Changing a nanobody against a pectinesterase inhibitor domain

The surface this binder covers is mostly helical, with hydrophobic side chains set among charged ones and a loop lysine alongside. It belongs to a pectinesterase inhibitor domain-containing protein from Apioideae, and the binder is a 114-residue nanobody. All structures and binding outcomes here come from computation, and none is measured.

Target sequence: MASNMYQHLARVWLVMAMIGLFASATEAFGNNRFCKTSDYKQICNLMVKDANNWHDATRNAIQSSIDVAVTLQKMTPTLDKALGRLPGNSKDSTTSTCKETFDNTVDDLKQCLKFLDNNDTASLNIHLSAATSVTDCQDAFQESGAELPPRVAKITEELSKYVSNCLAVSEQT

Starting binder: QVQLQESGGGLVQAGGSLRLSCAASGSTKIFVVMGWYRQAPGKQREFVAISLLASTFYAGSVKGRFTISRDNAKNTVYLQMNSLEPEDTAVYYCNVLNGASEYWGQGTQVTVSA

A model of the two together, with the target as the first chain:
């Protein structure tokens, strides 16, 4: 009885290396229907976990995004080193912008859970779209001439994919 | 309540390998953010590696030598440590986020002798 009886194992079509990687990534969760329009389906399927209805899929996607956003929030104290030679007021302005950006992203995503609980889909979609402001910290570093630490930049990029998935999932009402 | 149980530490000679494990229980089956930190005597705890759902990130000092991986079915995160150096000697801590709450294991000692 082959792995295609067990959906997650059936995705191993041994001919393609990418299929092998894809099958490993989808082992627990497969191709969730709420991820149909996602540009980042591998991440999306993991974010929605084992959800089989819209409300749970959307909640799981938002909660996954909150955990990544909190990771960025906890990295805010490490930014002072990257700003070393800037004048004090420019350094304070950049640090303040990044702290506000990450704090607001976490708060916006948490507010999305409340809109979801109230079945307020319009407010949910507006606040998910607003969570893309997580890039404001990157922009502030670029304007200051300093380089955003690579790990912060890469996790910011990952969070943007998670937020995109939240939108894709929430649109599958 | 999330509970974390680390294992796999010990004494090893320089150039050797160890594999740390951290099993998480008491909440959701899949944790989005799981990671490893370490603390050497007299130093502050420092980042080692972190795993998101489909991506991984490393401290510069361990990149290429250490590999973080996860088994979501077992709620377990691993740290494969190769080419160990005496400077890697530390207590290694598992860390997870669950609903924005942060949880830490008790730590496992890794000692690398010259």
């Amino acid at each position: 009885m082959a792995s295609n009886m067990y959906q997650h194992l059936a995705r191993v079509w041994l001919v393609m290396a990418m299929i092998g990687l894809f099958a490993s990534a989808t082992e627990a969760f497969g191709n969730n229907r709420f991820c149909k329009t996602s540009d980042y389906k591998q991440i999306c399927n993991l974010m929605v976990k084992d959800a089989n209805n819209w409300h749970d899929a959307t909640r799981n996607a938002i909660q996954s995004s909150i955990d990544v956003a909190v990771t960025l929030q906890k990295m805010t104290p490490t930014l002072d080193k990257a700003l070393g030679r800037l004048p004090g007021n420019s350094k304070d302005s950049t640090t303040s912008t990044c702290k506000e950006t990450f704090d607001n992203t976490v708060d916006d995503l948490k507010q999305c859970l409340k809109f979801l609980d109230n079945n307020d889909t319009a407010s949910l979609n507006i606040h998910l779209s607003a969570a893309t402001s997580v890039t404001d910290c990157q922009d502030a570093f670029q304007e200051s001439g300093a380089e955003l630490p690579p790990r912060v930049a890469k996790i910011t990029e990952e969070l943007s994919k998670y937020v995109s998935n939240c939108l894709a999932v929430s649109e599958q009402t | 309540q999330v509970q974390l149980q680390e294992s796999g530490g010990g004494l090893v000679q320089a150039g050797g390998s160890l594999r740390l494990s951290c099993a998480a229980s008491g909440s959701t089956k899949i944790f989005v953010v799981m990671g490893w930190y370490r603390q050497a005597p007299g130093k502050q705890r420092e980042f080692v590696a972190i795993s998101l759902l489909a991506s991984t990130f490393y401290a510069g000092s361990v990149k290429g030598r250490f590999t973080i991986s996860r088994d979501n079915a077992k709620n377990t995160v691993y740290l494969q440590m190769n080419s160990l150096e005496p400077e890697d000697t530390a207590v290694y801590y598992c860390n997870v986020l669950n609903g924005a709450s942060e949880y830490w294991g008790q730590g496992t000692q890794v000692t690398v002798s010259a």

Numbering runs sequentially along each chain, with no antibody scheme. In the starting model, the binder's CDR1 lies against target K49, S64, D67 and V68. CDR2 spans target L46, M47, V68 and the helix from R151 to Y162, while CDR3 meets target D67, V70 and K74. Every change is made in the binder, and each round starts from the running best.

Round 1. K29S in the binder is predicted to strengthen binding to the target. The CDR1 lysine has no steady target contact, and the serine just brushes target K49. Removing a positive charge near that lysine may ease repulsion, though the contacts say little. K29S is carried forward.

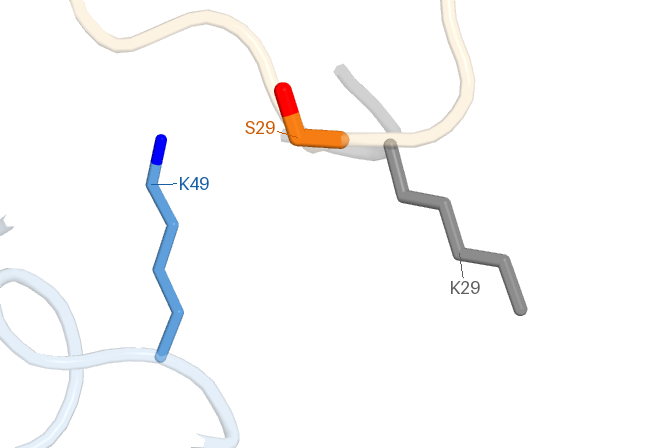
K29S beside target K49, with the old side chain in gray, the new one in orange and target residues in blue. Throughout, dashed lines are the polar contacts of just the one model drawn; the description keeps to bonds found in a majority of the models.

Round 2. In this binder, N98I reduces predicted binding. Asparagine and isoleucine both only graze target D67 from CDR3, so the contacts do not explain the loss. N98 stays.

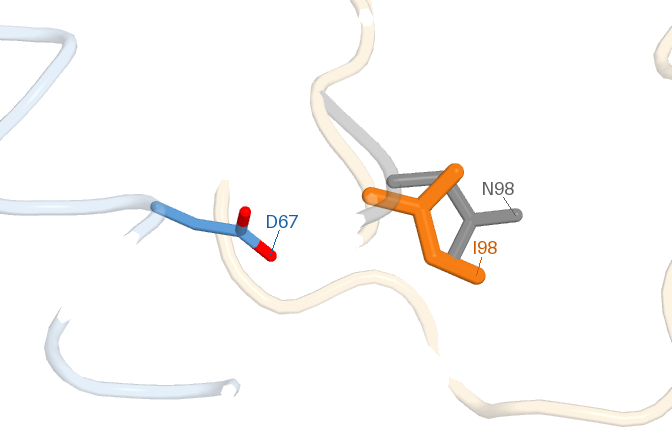
N98I with target D67.

Round 3. My read on L53E+N98Y is a probable loss in modelled affinity. In CDR2, L53 packs against target L46, M47 and Y162, and its backbone hydrogen-bonds to Y162. Glutamate keeps L46, forms a salt bridge with target K49 and hydrogen-bonds to S64 and Y162, but gives up the M47 and Y162 packing. Y98 has no steady contact, and the backbone bonds from binder I30 to target K49 and binder G99 to target D67 disappear. The new polar contacts may not repay the lost packing, although either change could be responsible. Both are dropped.

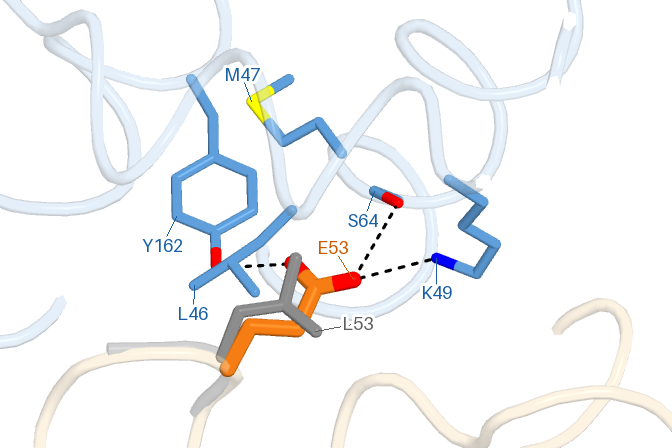
L53E with target L46, M47, K49, S64 and Y162.

Round 4. The complex with the binder bearing S55R+A100L is predicted to be far looser than with the running best. Before the changes, S55 in CDR2 hydrogen-bonds to target E158, and the backbone of A100 in CDR3 bonds to target D67. The variant finds no reliable placement, so there are no new contacts to read. Both replacements are much bulkier and crowding is plausible, but I cannot assign it to either. Neither is kept.

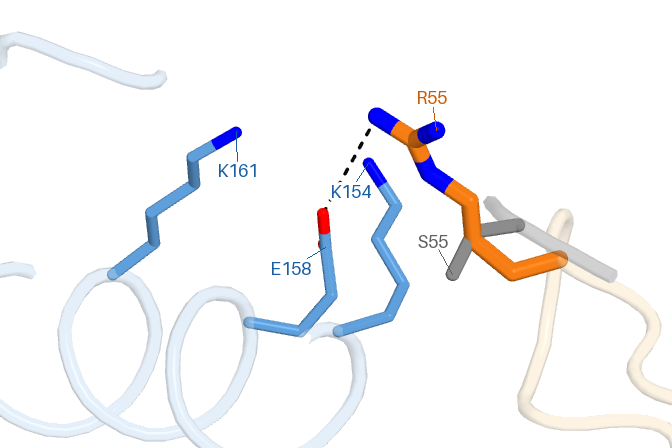
S55R with target K154, E158 and K161.

Round 5. V32I against the running best, on predicted binding: a large advantage to the running best. The CDR1 valine rests on target S64 and D67, while isoleucine retains only S64. That is a modest difference for so large a drop, and I infer that the extra carbon fits poorly against this polar stretch of helix. V32 stays.

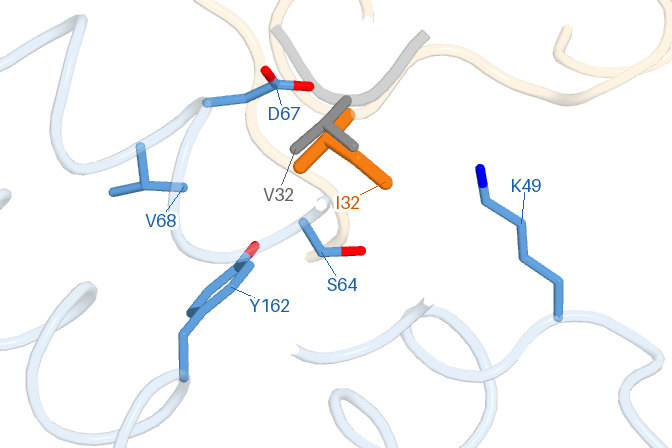
V32I with target K49, S64, D67, V68 and Y162.

Round 6. Following I30L+V32R, this binder is expected to bind the target much less tightly. Leucine at CDR1 position 30 still packs on target K49 but loses the backbone bond to it. R32 trades target D67 for Q63 and adds a hydrogen bond to S64. Binder I50 picks up target T71, but binder V33 leaves target V68 and binder L53 loses its hold on target Y162. The long arginine may be disturbing its neighbours, though its effect is not separated from that of I30L. The pair is set aside.

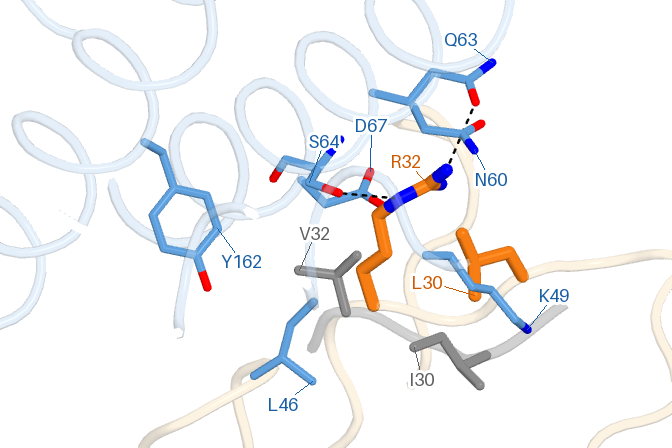
V32R and I30L with target L46, K49, N60, Q63, S64, D67 and Y162.

Round 7. L53T+A59T in the binder is computed to weaken binding sharply. Threonine at 53 keeps target L46 and a hydrogen bond to Y162, but no longer packs on M47 or Y162. At CDR2 position 59, a faint contact with target R151 fades, and binder V32 moves from target D67 to Y162. Both polar replacements for L53 shed the same packing, which suggests that the patch prefers leucine's hydrophobic reach, although each comes with a second change. The running best stands.

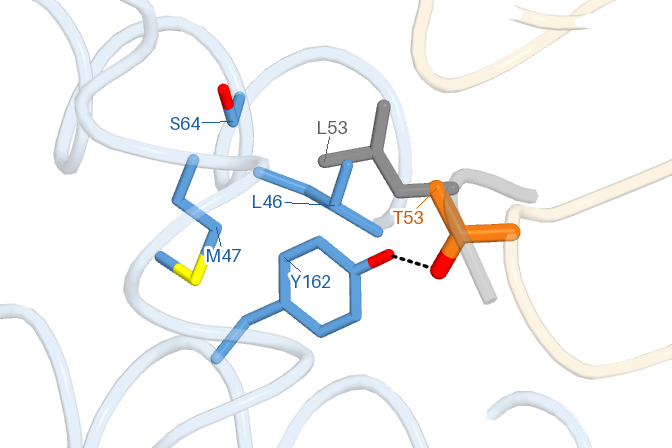
L53T with target L46, M47, S64 and Y162.

Round 8. In this binder, A54V+L97K lowers predicted binding. In CDR2, A54 only skims target Q42, I43, L46 and Y162, whereas valine packs on I43. The backbone at binder positions 53 to 55 gains bonds to target E158, and binder L52 reaches target I155.

CDR3 fares differently. L97 lies against target D67, V70 and T71, but lysine makes only glancing contact with D67, T71 and K74. Binder V32 and A100 lose target D67, and binder E102 stops packing on target K74. A positive charge near K74, replacing a well-seated hydrophobic group, is a plausible but untested cause. Neither change is kept.

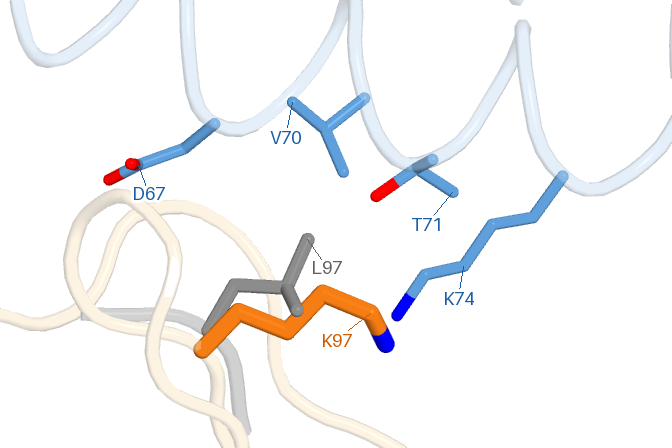
L97K with target D67, V70, T71 and K74.

Round 9. I read F57Q as a probable large loss in modelled affinity. In the running best, this CDR2 ring lies on target K154, I155 and E158. Glutamine contacts R151 and K154 instead, the binder shifts, and packing is lost between binder L52 and target V68 and between binder E102 and target K74. Since this change stands alone, it suggests that a nonpolar ring, covering I155 and the carbon stems of nearby charged residues, helps position the whole nanobody. F57 stays.

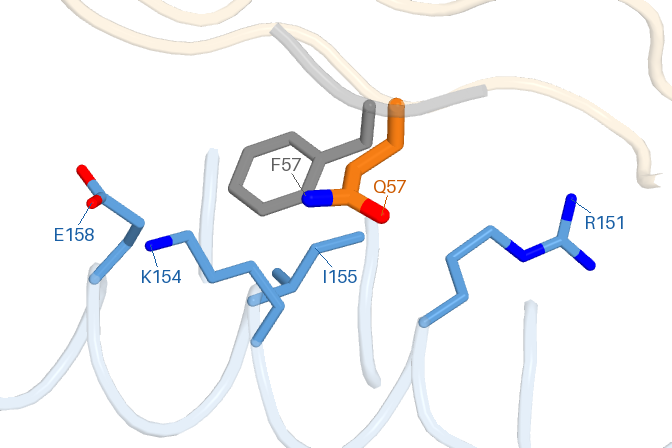
F57Q with target R151, K154, I155 and E158.

Round 10. The complex with the binder bearing I30S+E102D is likely looser than with the running best, by prediction. Serine loses both the packing and the backbone bond that I30 makes with target K49. In CDR3, E102 packs and forms a salt bridge with target K74, while the shorter aspartate pairs with target R151 as the binder moves.

Binder I50 gains target R151 and binder L52 gains target I155 and Y162, but binder V32 and V33 lose their packing on target S64, D67 and V68. Keeping a negative charge does not preserve the arrangement here, though either change might trigger the move. Both are dropped.

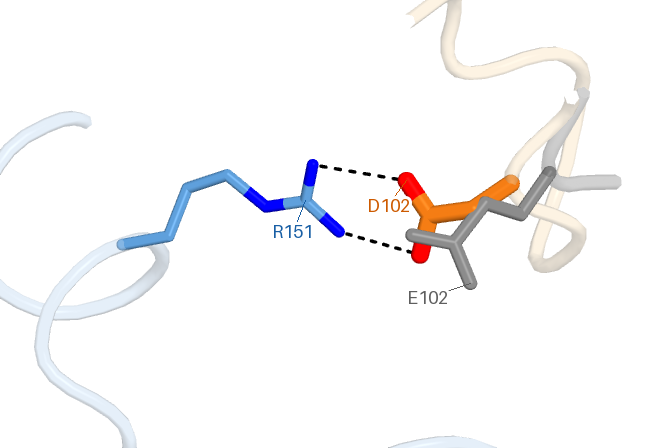
E102D with target R151, the old binder overlaid on the new pose.

Round 11. V32H+F57E against the running best, on predicted binding: advantage to the running best. Histidine leaves target D67, packs on M47, S64 and Y162, and hydrogen-bonds to S64 and Y162. Glutamate at 57 moves from target K154, I155 and E158 to P150 and R151.

The binder shifts again, gaining contacts at target T71, R151 and I155, while binder I30, V33 and L52 lose contacts with target K49, D67 and V68 respectively. The resemblance to F57Q suggests that losing the ring contributes, and leaves histidine's own effect unknown. The pair is not kept.

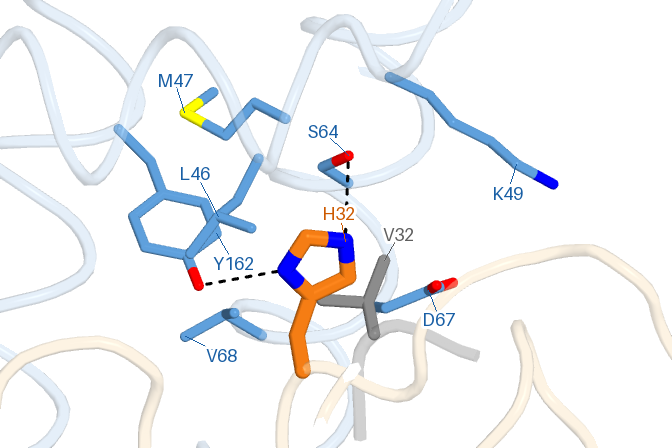
V32H with target L46, M47, K49, S64, D67, V68 and Y162.

Round 12. With L52N, this binder is expected to bind far less tightly. The CDR2 leucine packs against target V68 and E158, and with asparagine the model yields no dependable complex. The side chains are similar in size, so I suspect the cost lies in putting a polar amide against V68. L52 stays.

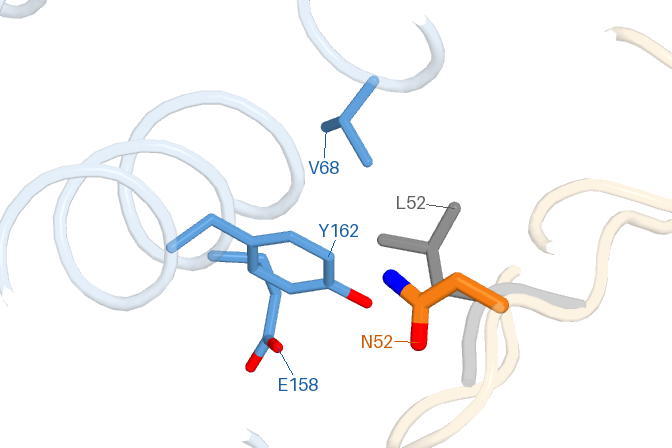
L52N with target V68, E158 and Y162, the variant overlaid on the earlier design's pose.

Round 13. S29D in the binder greatly weakens predicted binding. Serine lightly touches target K49, and aspartate might seem a natural partner for that lysine, yet the variant has no trustworthy pose. The contacts offer no explanation. Both charges tried here fare worse than serine, so a small neutral residue may simply suit the spot. S29 stays.

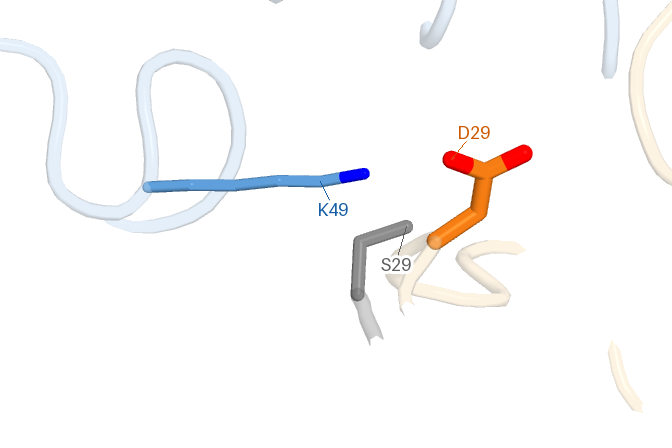
S29D with target K49, the variant overlaid on the earlier design's pose.

Round 14. In this binder, A54L+L97I boosts predicted binding. Leucine turns alanine's light touches into packing against target Q42, I43 and L46. Isoleucine at 97 keeps the same partners, target D67, V70 and T71, and binder V32 loses target D67. Fuller coverage of the hydrophobic I43 and L46 is an appealing explanation, though neither change is tested alone. A54V also adds packing there, but comes with a lysine at 97, whereas this pair keeps 97 hydrophobic. Both changes are carried forward.

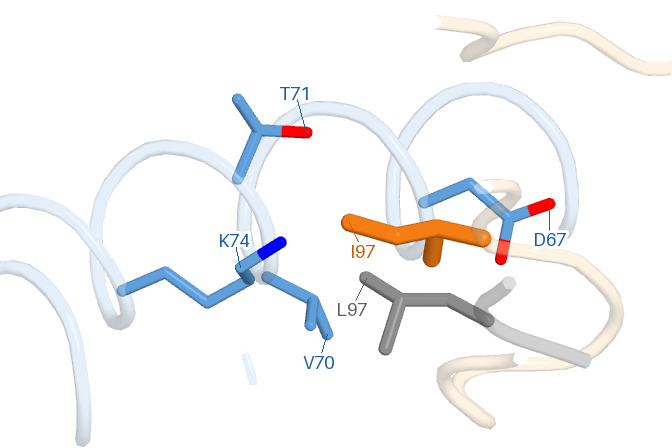
L97I with target D67, V70, T71 and K74.

Round 15. My read on F57Y+G99D is a probable steep fall in modelled affinity. F57 now rests on target R151, K154 and I155, and the backbone of G99 in CDR3 bonds to target D67. The variant cannot be placed with confidence. Aspartate could repel D67 or restrict the loop, and tyrosine's hydroxyl could fit poorly, but the pair does not distinguish these possibilities. Neither is kept.

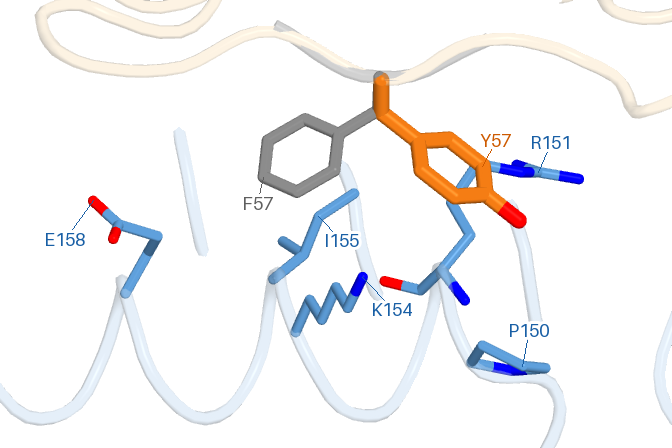
F57Y with target P150, R151, K154, I155 and E158, the variant overlaid on the earlier design's pose.

Round 16. The complex with the binder bearing V32T+A100G is predicted to be tighter than with the running best. Threonine keeps valine's packing on target S64, adds a hydrogen bond to it and contacts target Y162. Glycine preserves the backbone bond to target D67, and binder I30 gains packing on target K49.

Arginine and histidine at 32 also bond to S64, but they, like isoleucine, are larger than valine and appear in less favored variants. Threonine may help by supplying that bond without extra bulk, although glycine could account for some or all of the gain. Both changes are carried forward.

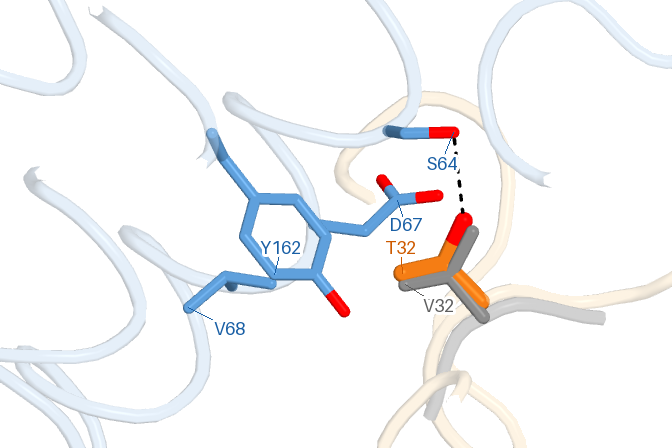
V32T with target S64, D67, V68 and Y162.

Round 17. N98H+S101T against the running best, on predicted binding: about a tie. Histidine grazes target D67 as asparagine does, and neither residue at CDR3 position 101 has a steady contact. Set beside N98I, this hints that 98 accepts a polar replacement more readily than an aliphatic one. The running best is retained.

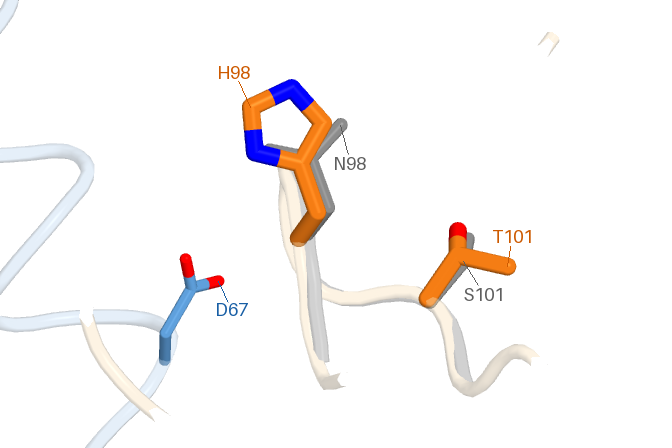
N98H and S101T with target D67.

Round 18. Following I30V, this binder is expected to bind about as tightly as the running best. Valine loses the packing on target K49 but keeps the backbone bond. Leucine and serine both lose that bond in their paired variants, so a side chain branched close to the backbone may help maintain it. I30 stays.

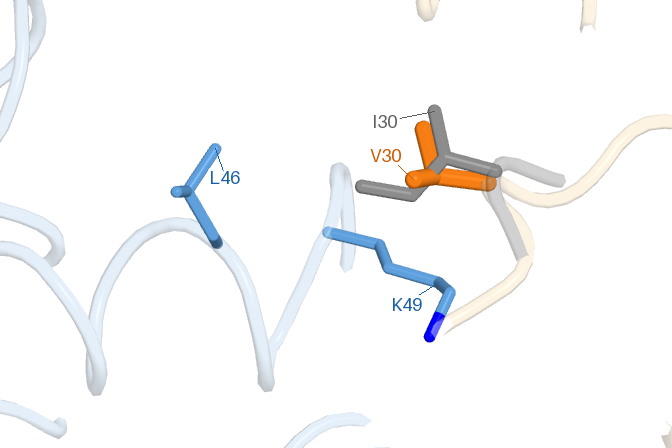
I30V with target L46 and K49.

The overall best is the round 16 design, carrying K29S+V32T+A54L+L97I+A100G. It is predicted to bind far better than the start, with a confidently modelled interface.

Final binder: QVQLQESGGGLVQAGGSLRLSCAASGSTSIFTVMGWYRQAPGKQREFVAISLLLSTFYAGSVKGRFTISRDNAKNTVYLQMNSLEPEDTAVYYCNVINGGSEYWGQGTQVTVSA

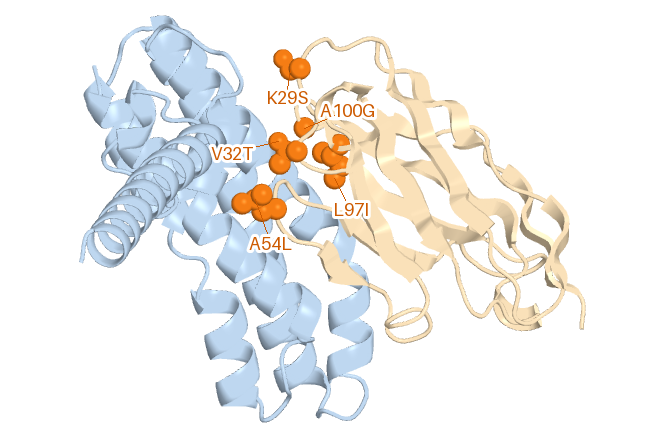
The whole final complex, with the target in pale blue, the binder in pale orange and side chains that differ from the start as orange spheres.

The predictions favor hydrophobic coverage from CDR2: binder L52 on target V68, L53 on target L46, M47 and Y162, L54 on target I43 and L46, and F57 along target R151, K154 and I155. Single changes give the clearest support for L52 and F57. In CDR1, they favor a small neutral residue at 29 and isoleucine or valine at 30 beside target K49, with a compact threonine at 32 bonding to target S64. Binder V33 stays against target D67 and V68.

In CDR3, the favored design has an aliphatic residue at 97 against target V70 and T71, and glycines at 99 and 100 offering their backbone to target D67. Binder S55 bonds to target E158, and binder E102 pairs with target K74, which also bonds to binder Y37 and N95.

The predictions argue against polar replacements at binder 52 and 57, charge at 29, extra bulk at 32 and isoleucine at 98. With less certainty, since the changes come in pairs, they also disfavor polar residues at 53, lysine at 97, a shorter acid at 102 and large side chains at 55, 99 or 100.